# Designing a nanobody against Rof

The target is the transcriptional antiterminator Rof from Leptolyngbya: MQPYQPIRCDLYDELVLLAMRHQSCTIVYQDAAHQKIVLEAQIVDVYSQNKQEFLRLQSGTILRLDTLVQVNQLKFKDGSGDFGNF

The starting nanobody, numbered sequentially along its chain, is: QVQLVESGGGLVQAGGSLRLSCAASGISLRTSKRGWYRQAPGKERELVAGIIPILNSIYYADSVKGRFTISRDNAKNTVYLQMNSLKPEDTAVYYCAAKEYTPNSETYWGQGTQVTVSS

Co-folded model of the target and the binder:
Amino acid sequence: MQPYQPIRCDLYDELVLLAMRHQSCTIVYQDAAHQKIVLEAQIVDVYSQNKQEFLRLQSGTILRLDTLVQVNQLKFKDGSGDFGNF
Amino acid sequence: QVQLVESGGGLVQAGGSLRLSCAASGISLRTSKRGWYRQAPGKERELVAGIIPILNSIYYADSVKGRFTISRDNAKNTVYLQMNSLKPEDTAVYYCAAKEYTPNSETYWGQGTQVTVSS
């Protein structure tokens, strides 16, 4: 697992708002194999632990915030580099 | 099972246009990336254009920018490549490709469609 890289504070705040509103979200994240994964899920918690930041989904799945690519229309990372290797 | 079916290839004079289609089944357009590759005789297969619908991202190779346009129809699970101002250098077999955003997903390829541009 890579060292944690903090996300922007405004993006963190947006995730907290989604969790507070109990909104179902489209979440795109990058797994340990660097493959992009799409989930439809409700965020139930956003928290810090051991100098890292996480979210928890209603399913119980936990994602470290620096693995996020996009949540709804909020962009966390540039996805354009995904075209070179099919 | 995933199937990709290309259509729309053929013979066209330089300066002409063709529209390629790639109809898919067994894979969702929304949750996959799609692309068009081409392979000319004696050359390696190259990515021509790509689209990631969920991220609203589109890619074009420099050699086709301004002439080719990739688009989609979500209802038909189909991706298109509009090829305008065709040149003899565009002559190749065109393949569509798809990869899902799921763990351990594989890349799926169509059978290819021939595009021939005469001078």
């Amino acid at each position: 697992m890579q060292p944690y890289q903090p996300i922007r504070c405004d993006l963190y705040d947006e995730l907290v708002l989604l969790a507070m509103r109990h909104q179902s979200c489209t979440i795109v994240y990058q797994d340990a194999a660097h493959q992009k994964i799409v989930l439809e899920a409700q965020i139930v918690d956003v928290y810090s632990q051991n100098k890292q930041e996480f979210l928890r989904l209603q399913s119980g799945t936990i994602l470290r915030l620096d693995t996020l690519v996009q949540v709804n229309q909020l962009k966390f990372k540039d996805g354009s580099g995904d075209f070179g290797n099919f | 099972q995933v199937q990709l079916v290309e259509s729309g290839g053929g013979l066209v004079q330089a300066g002409g246009s063709l529209r390629l289609s790639c109809a898919a089944s067994g894979i969702s357009l929304r949750t996959s990336k799609r692309g068009w590759y081409r392979q000319a005789p004696g050359k390696e297969r190259e990515l021509v254009a790509g689209i990631i619908p969920i991220l609203n991202s589109i890619y074009y190779a420099d050699s086709v920018k301004g002439r080719f346009t990739i688009s989609r129809d979500n209802a038909k699970n189909t991706v298109y490549l509009q090829m305008n101002s065709l040149k003899p250098e565009d002559t190749a077999v065109y393949y569509c490709a798809a990869k899902e955003y799921t763990p351990n997903s594989e890349t799926y390829w169509g059978q290819g469609t021939q595009v021939t541009v005469s001078s």

All structures and binding effects here are predicted by computer, and none is an experimental finding.

## Across the binder's CDRs

We begin with a candidate that pairs R34→L in CDR1 with L55→D in CDR2, and it ranks worse than the starting design. One mutation removes a charge and the other adds one. Neither design can be placed reliably on Rof, so we have no contacts to explain the difference.

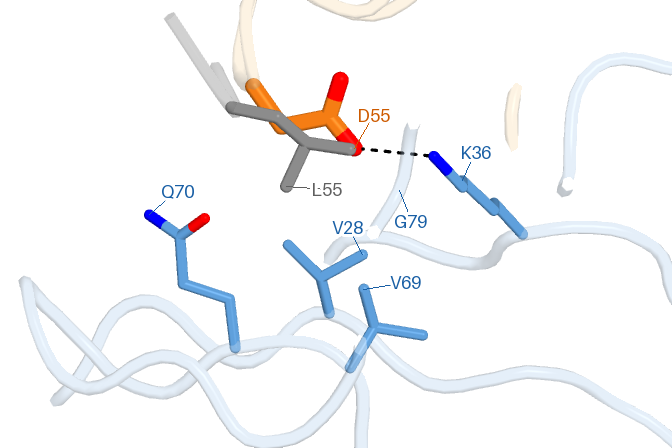
L55→D near target V28, K36, V69 and Q70, with the old side chain gray, the new one orange and target residues blue. Only one of the repeated predictions is pictured each time, with dashes for its possible hydrogen bonds; the text counts only contacts that most of the models share.

Next come R30→K and K33→N, both in CDR1, and together they score below the start. Position 30 stays positive, while position 33 becomes shorter and neutral. The binding mode remains uncertain, and we cannot separate their effects.

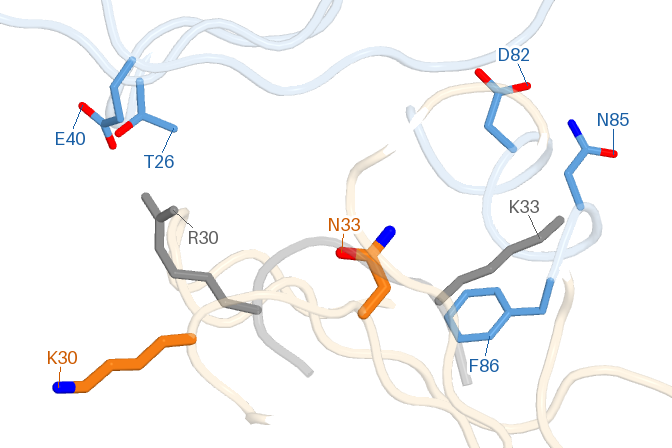
R30→K and K33→N with target T26, E40, D82, N85 and F86.

G35→N, at the end of CDR1, is predicted to be harmful. It puts a polar side chain where there was none, but without a dependable structure we cannot say what that disturbs.

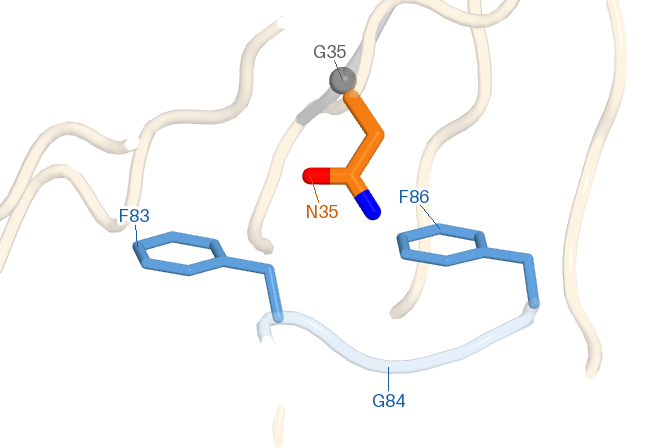
G35→N near target F83, G84 and F86, with the old binder laid onto the new pose.

With T31→D, also in CDR1, the candidate comes out behind in the prediction. A small neutral residue becomes an acid, and the complex is still too uncertain to interpret.

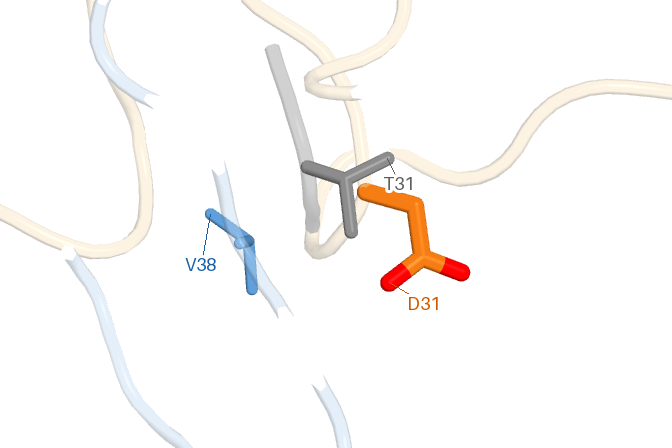
T31→D beside target V38.

At the base of CDR3, A97→H ranks worse. Histidine needs much more room than alanine, though no reliable contacts show whether crowding is the cause.

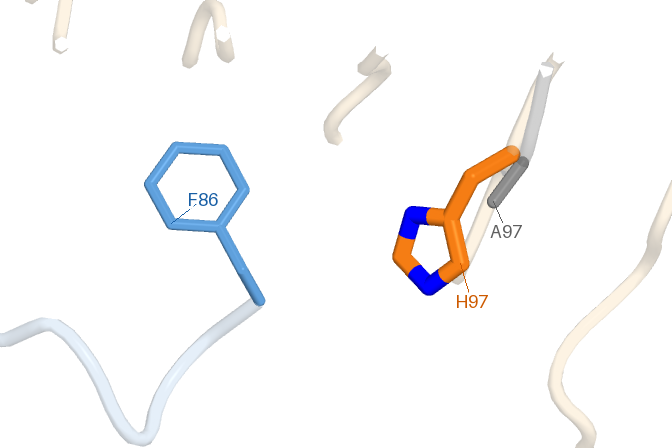
A97→H near target F86, with the old binder laid onto the new pose.

In CDR2, S57→R is predicted to impair binding. The long, positive side chain leaves the nanobody's placement unresolved.

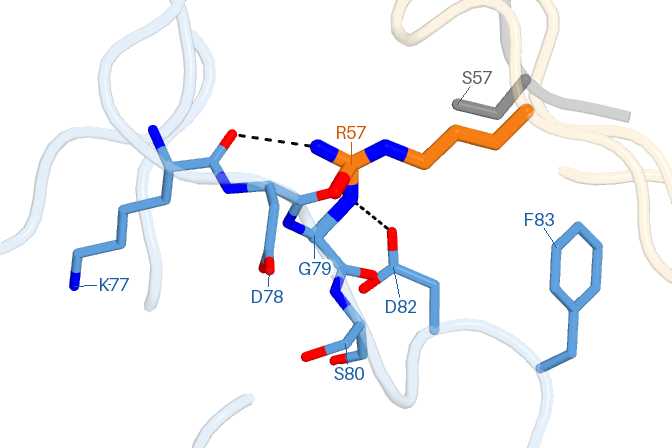
S57→R near the target stretch from K77 to F83.

Back in CDR1, K33→R scores below the start. It keeps the charge while broadening the tip of the side chain, and again we have no trustworthy structure to consult.

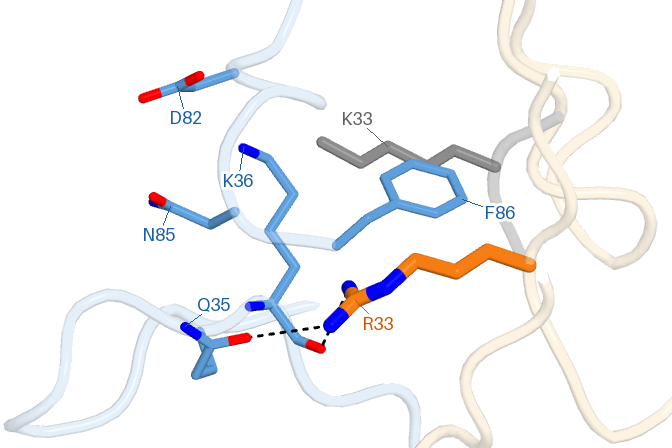
K33→R with target Q35, K36, D82, N85 and F86.

## The target's tail and the strands facing CDR2

Now take S57→E in CDR2 together with T107→P in CDR3. This candidate ranks better and becomes the best design so far. For the first time we have a credible complex: binder E57 rests against target G79 and hydrogen-bonds to its backbone, while binder P107 lies against target F86. Both touch the loop at Rof's C-terminal end, its tail. Proline's ring is a reasonable partner for phenylalanine, but the mutations arrive together, so we credit the pair and carry both forward.

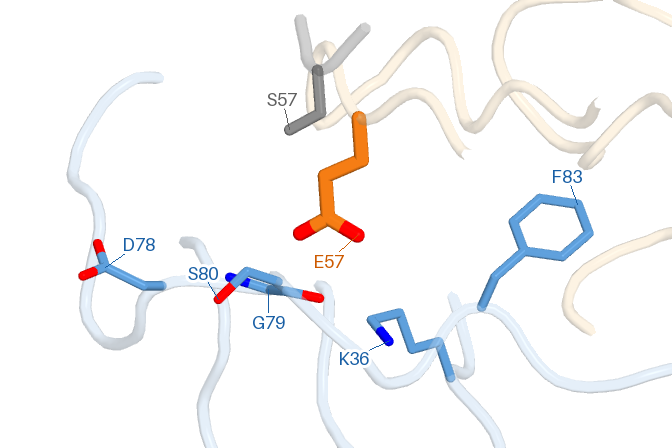
S57→E with target K36, D78, G79, S80 and F83.

L55→Y, in CDR2, ranks far worse than this new design. The leucine nestles among target V28, K36, V69 and Q70, with its backbone hydrogen-bonded to target K75. With tyrosine, the complex becomes uncertain again. The site probably suits a compact hydrophobic group, which would also fit the earlier result for the pair containing aspartate here.

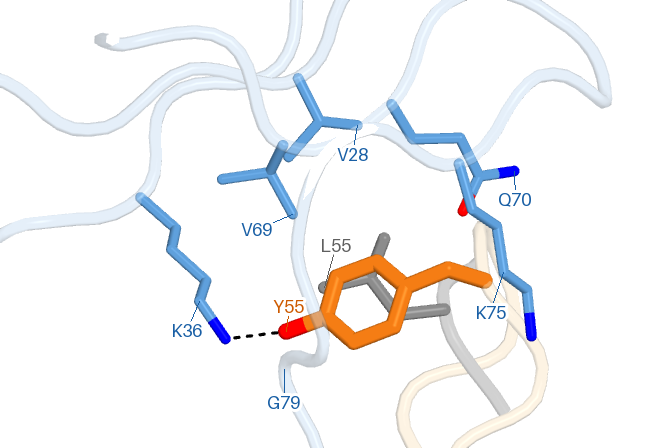
L55→Y among target V28, K36, V69, Q70, K75 and G79.

The CDR3 mutation A98→Y is predicted to be harmful. Alanine only grazes target F86, and the tyrosine candidate has no reliable placement. Being near an aromatic residue does not guarantee room for another ring.

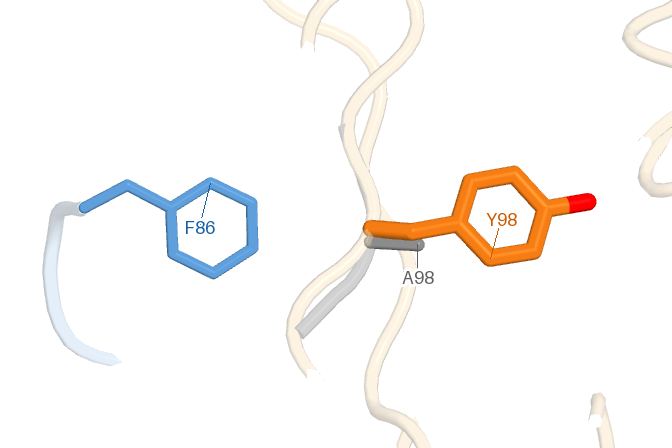
A98→Y near target F86.

I54→F, in CDR2, comes out behind in the prediction. Isoleucine sits on the target's strand residues T26, V28 and V38, and its backbone hydrogen-bonds to target Q70. Phenylalanine leaves no convincing binding mode. Both side chains are hydrophobic, so size or shape is the likely issue.

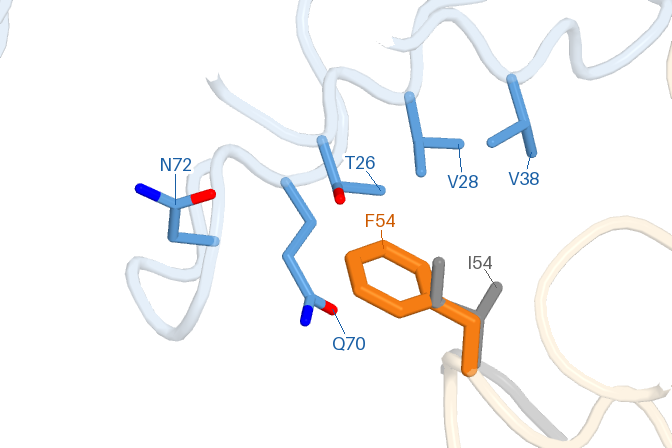
I54→F with target T26, V28, V38, Q70 and N72.

## The target strand from K36 to E40

We return to CDR1 with T31→Y, which is predicted to improve binding. Threonine has no lasting contact with Rof, whereas tyrosine lies against target V38 and E40 and hydrogen-bonds to E40. It seems to offer both reach and suitable chemistry, with a ring for the valine and a hydroxyl for the acid. The aspartate we saw earlier offers neither. Y31 joins the best design so far.

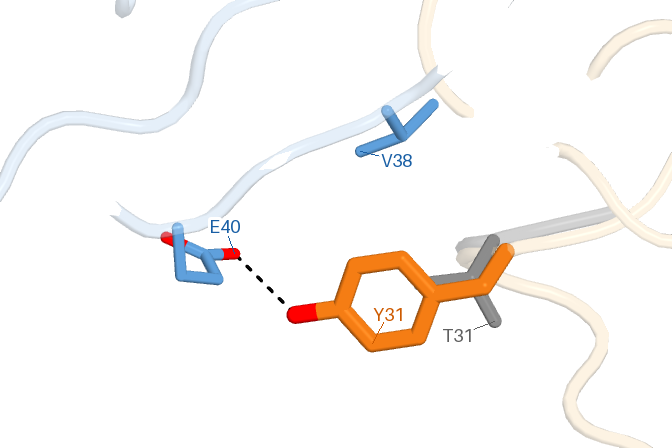
T31→Y beside target V38 and E40.

In CDR3, Y101→L scores far above that design, and we keep it too. The local contacts hardly explain why: either residue lies along target K36, I37 and V38 and makes a backbone-to-backbone hydrogen bond with V38. The gains appear elsewhere. In the binder's framework, Y37 now hydrogen-bonds to target N85 and L47 meets target F86, while binder E57 forms a salt bridge with target K36. Perhaps the smaller leucine lets the whole nanobody settle more closely.

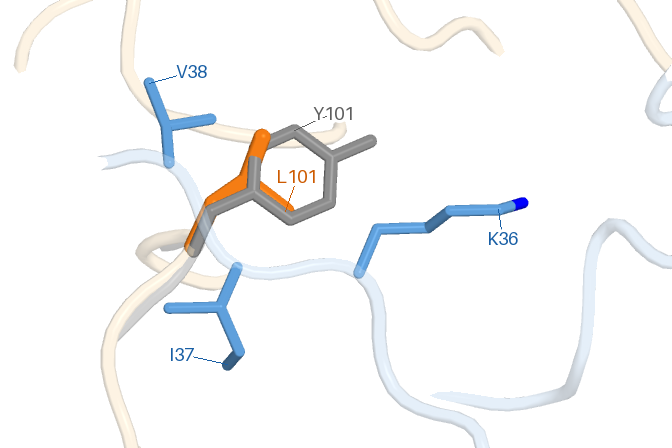
Y101→L along target K36, I37 and V38.

Combining G35→L in CDR1 with L101→Q in CDR3 gives a candidate that ranks worse. Where glycine just brushes target F86, leucine presses against both F83 and F86. Glutamine keeps the packing and backbone bond with target V38 and hydrogen-bonds to the backbone of target K36, but gives up leucine's packing on K36 and I37.

The contacts with the tail shift as well. Binder Y37 trades its bonds to target N85 and F86 for one to the G84 backbone, binder K33 stops packing on F83, and binder W109 reaches F86. Either mutation could be responsible for the drop, and the new contacts evidently do not make up for it.

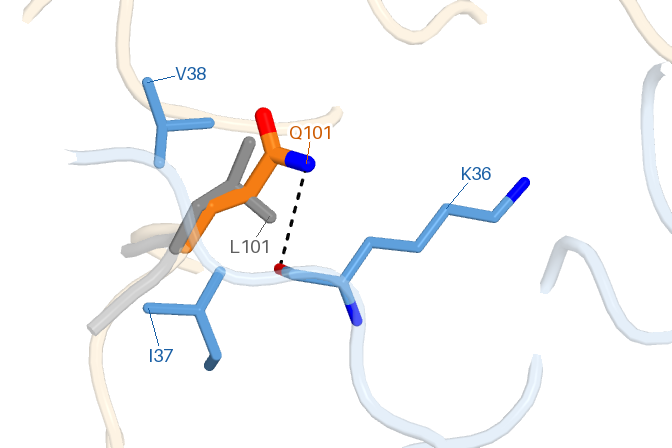
L101→Q along target K36, I37 and V38.

## Around target F83 and I37

E57→Y, in CDR2, is predicted to impair binding. Tyrosine still touches target F83, and it adds contact with S80 and a hydrogen bond to the G81 backbone, but the salt bridge to target K36 is gone. Negative charge seems valuable here, which agrees with the earlier result for arginine.

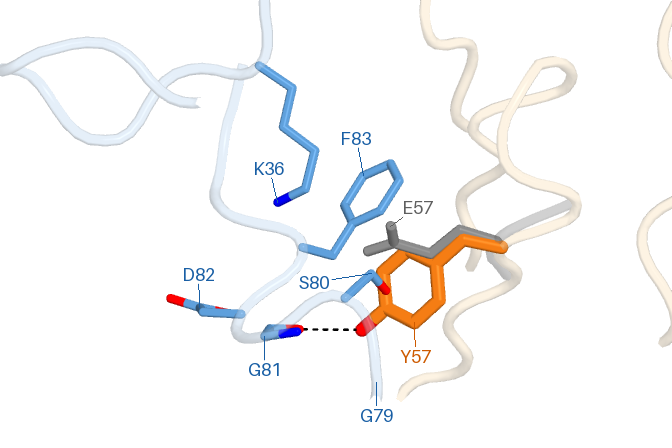
E57→Y with target K36 and the stretch from G79 to F83.

With L101→P in CDR3, the candidate scores far below the best design so far. Proline retains the backbone bond and packing with target V38 but no longer covers K36 or I37. In CDR1, binder R30 loses its hydrogen bond to target T26, and Y31 its packing on target E40. Taken with tyrosine and glutamine, this suggests that position 101 needs enough nonpolar reach to cover the strand, without the bulk of an aromatic ring.

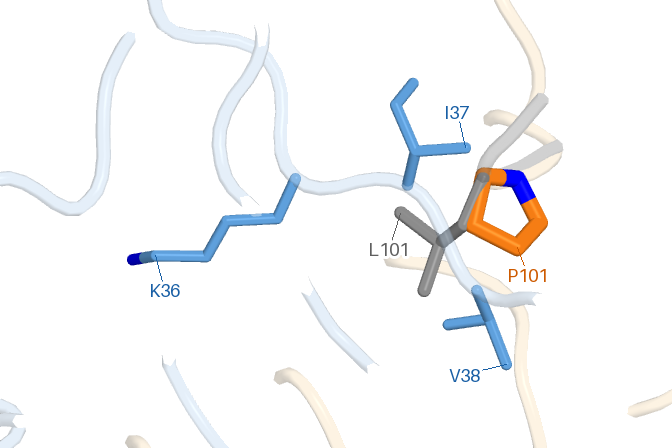
L101→P along target K36, I37 and V38.

The CDR1 mutation K33→L ranks far worse. Lysine does two jobs, lying against target F83 and F86 while hydrogen-bonding to the backbone of F83 and N85. Leucine manages only the packing. Binder W109 gains contact with target F86, but binder R30 loses its bonds to target T26 and E40, and binder Y37 its bond to target N85. Lysine's slender chain and amine tip probably hold the tail in place together. Arginine's earlier result hints that charge alone is insufficient, though that comparison lacks a reliable structure.

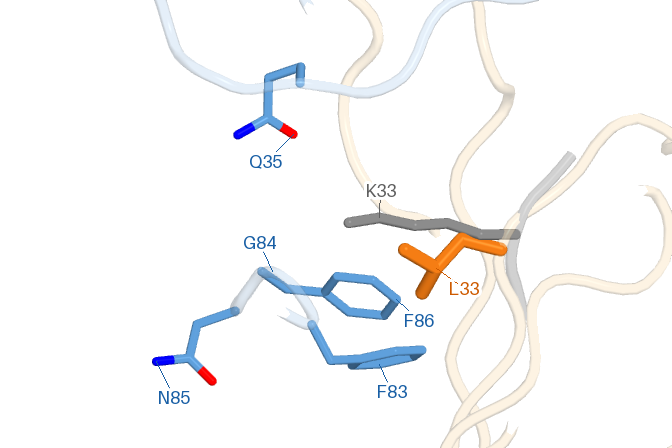
K33→L with target Q35 and the stretch from F83 to F86.

T102→V, in CDR3, is predicted to be harmless, ranking about level. These similarly shaped residues both merely skim target I37, so swapping a hydroxyl for a methyl group plausibly matters little. We stay with threonine.

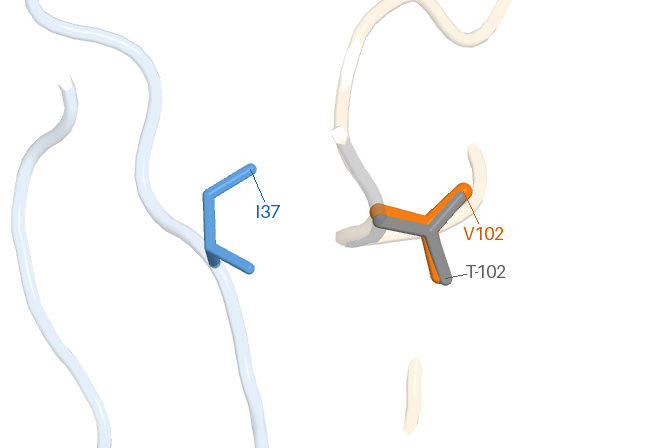
T102→V beside target I37.

For I52→T in CDR2, the candidate comes out far behind in the prediction. Isoleucine leans on target F83, and with the smaller, polar threonine the complex can no longer be modelled with confidence. That hydrophobic support for the tail appears to be important.

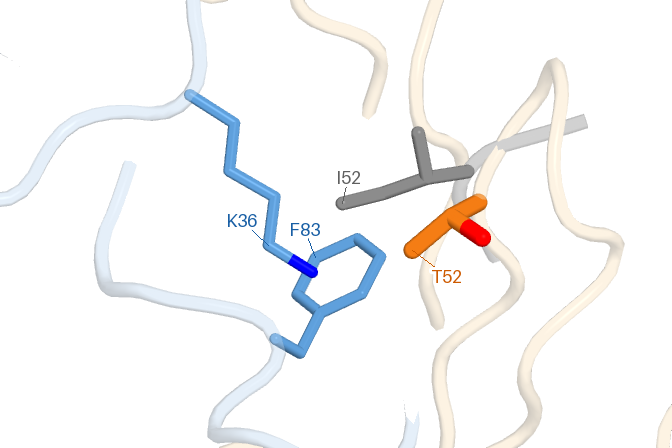
I52→T near target K36 and F83.

## The assembled interface

The best design overall carries T31→Y, S57→E, Y101→L and T107→P. It ranks far better than the start, and its predicted interface is confident.

Its sequence is: QVQLVESGGGLVQAGGSLRLSCAASGISLRYSKRGWYRQAPGKERELVAGIIPILNEIYYADSVKGRFTISRDNAKNTVYLQMNSLKPEDTAVYYCAAKELTPNSEPYWGQGTQVTVSS

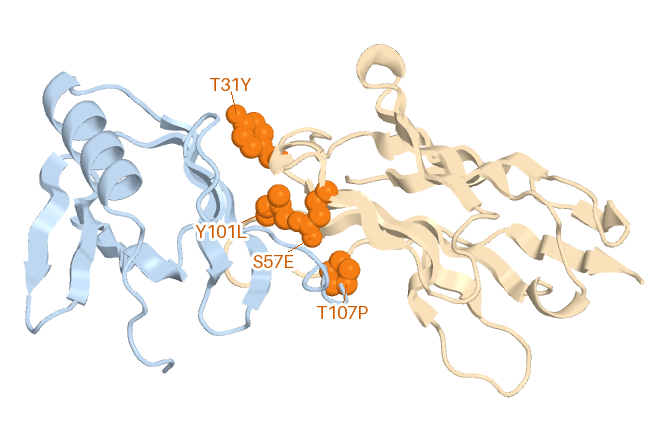
The whole final complex, with the target pale blue, the binder pale orange and side chains that differ from the start as orange spheres.

## What Rof wants from a binder

The predictions favor a binder that holds both Rof's tail and its neighboring strands. In the tail, target F83 and F86 want nonpolar surfaces around them. Binder I52 and Y59 meet F83, binder A97, K99 and P107 meet F86, and binder L47 touches both. Binder K33 and Y37 combine packing with hydrogen bonds to the tail, and lysine is preferred at 33 over the alternatives tried.

On the strands, the predictions favor branched, aliphatic side chains at binder positions 54, 55 and 101, against the surface around target V28, I37, V38 and V69. At the charged edges, they favor an acid at binder 57 for target K36, and tyrosine at 31 alongside arginine at 30 for target E40.

They argue against aromatic bulk at binder 54, 55, 98 and 101, proline at 101, a small polar residue at 52, and giving up the charge at 33 or 57. More tentatively, they favor leaving 35 and 97 small. Of the added aromatic rings, only the one at 31 is predicted to help, at a position that has no steady contact to give up.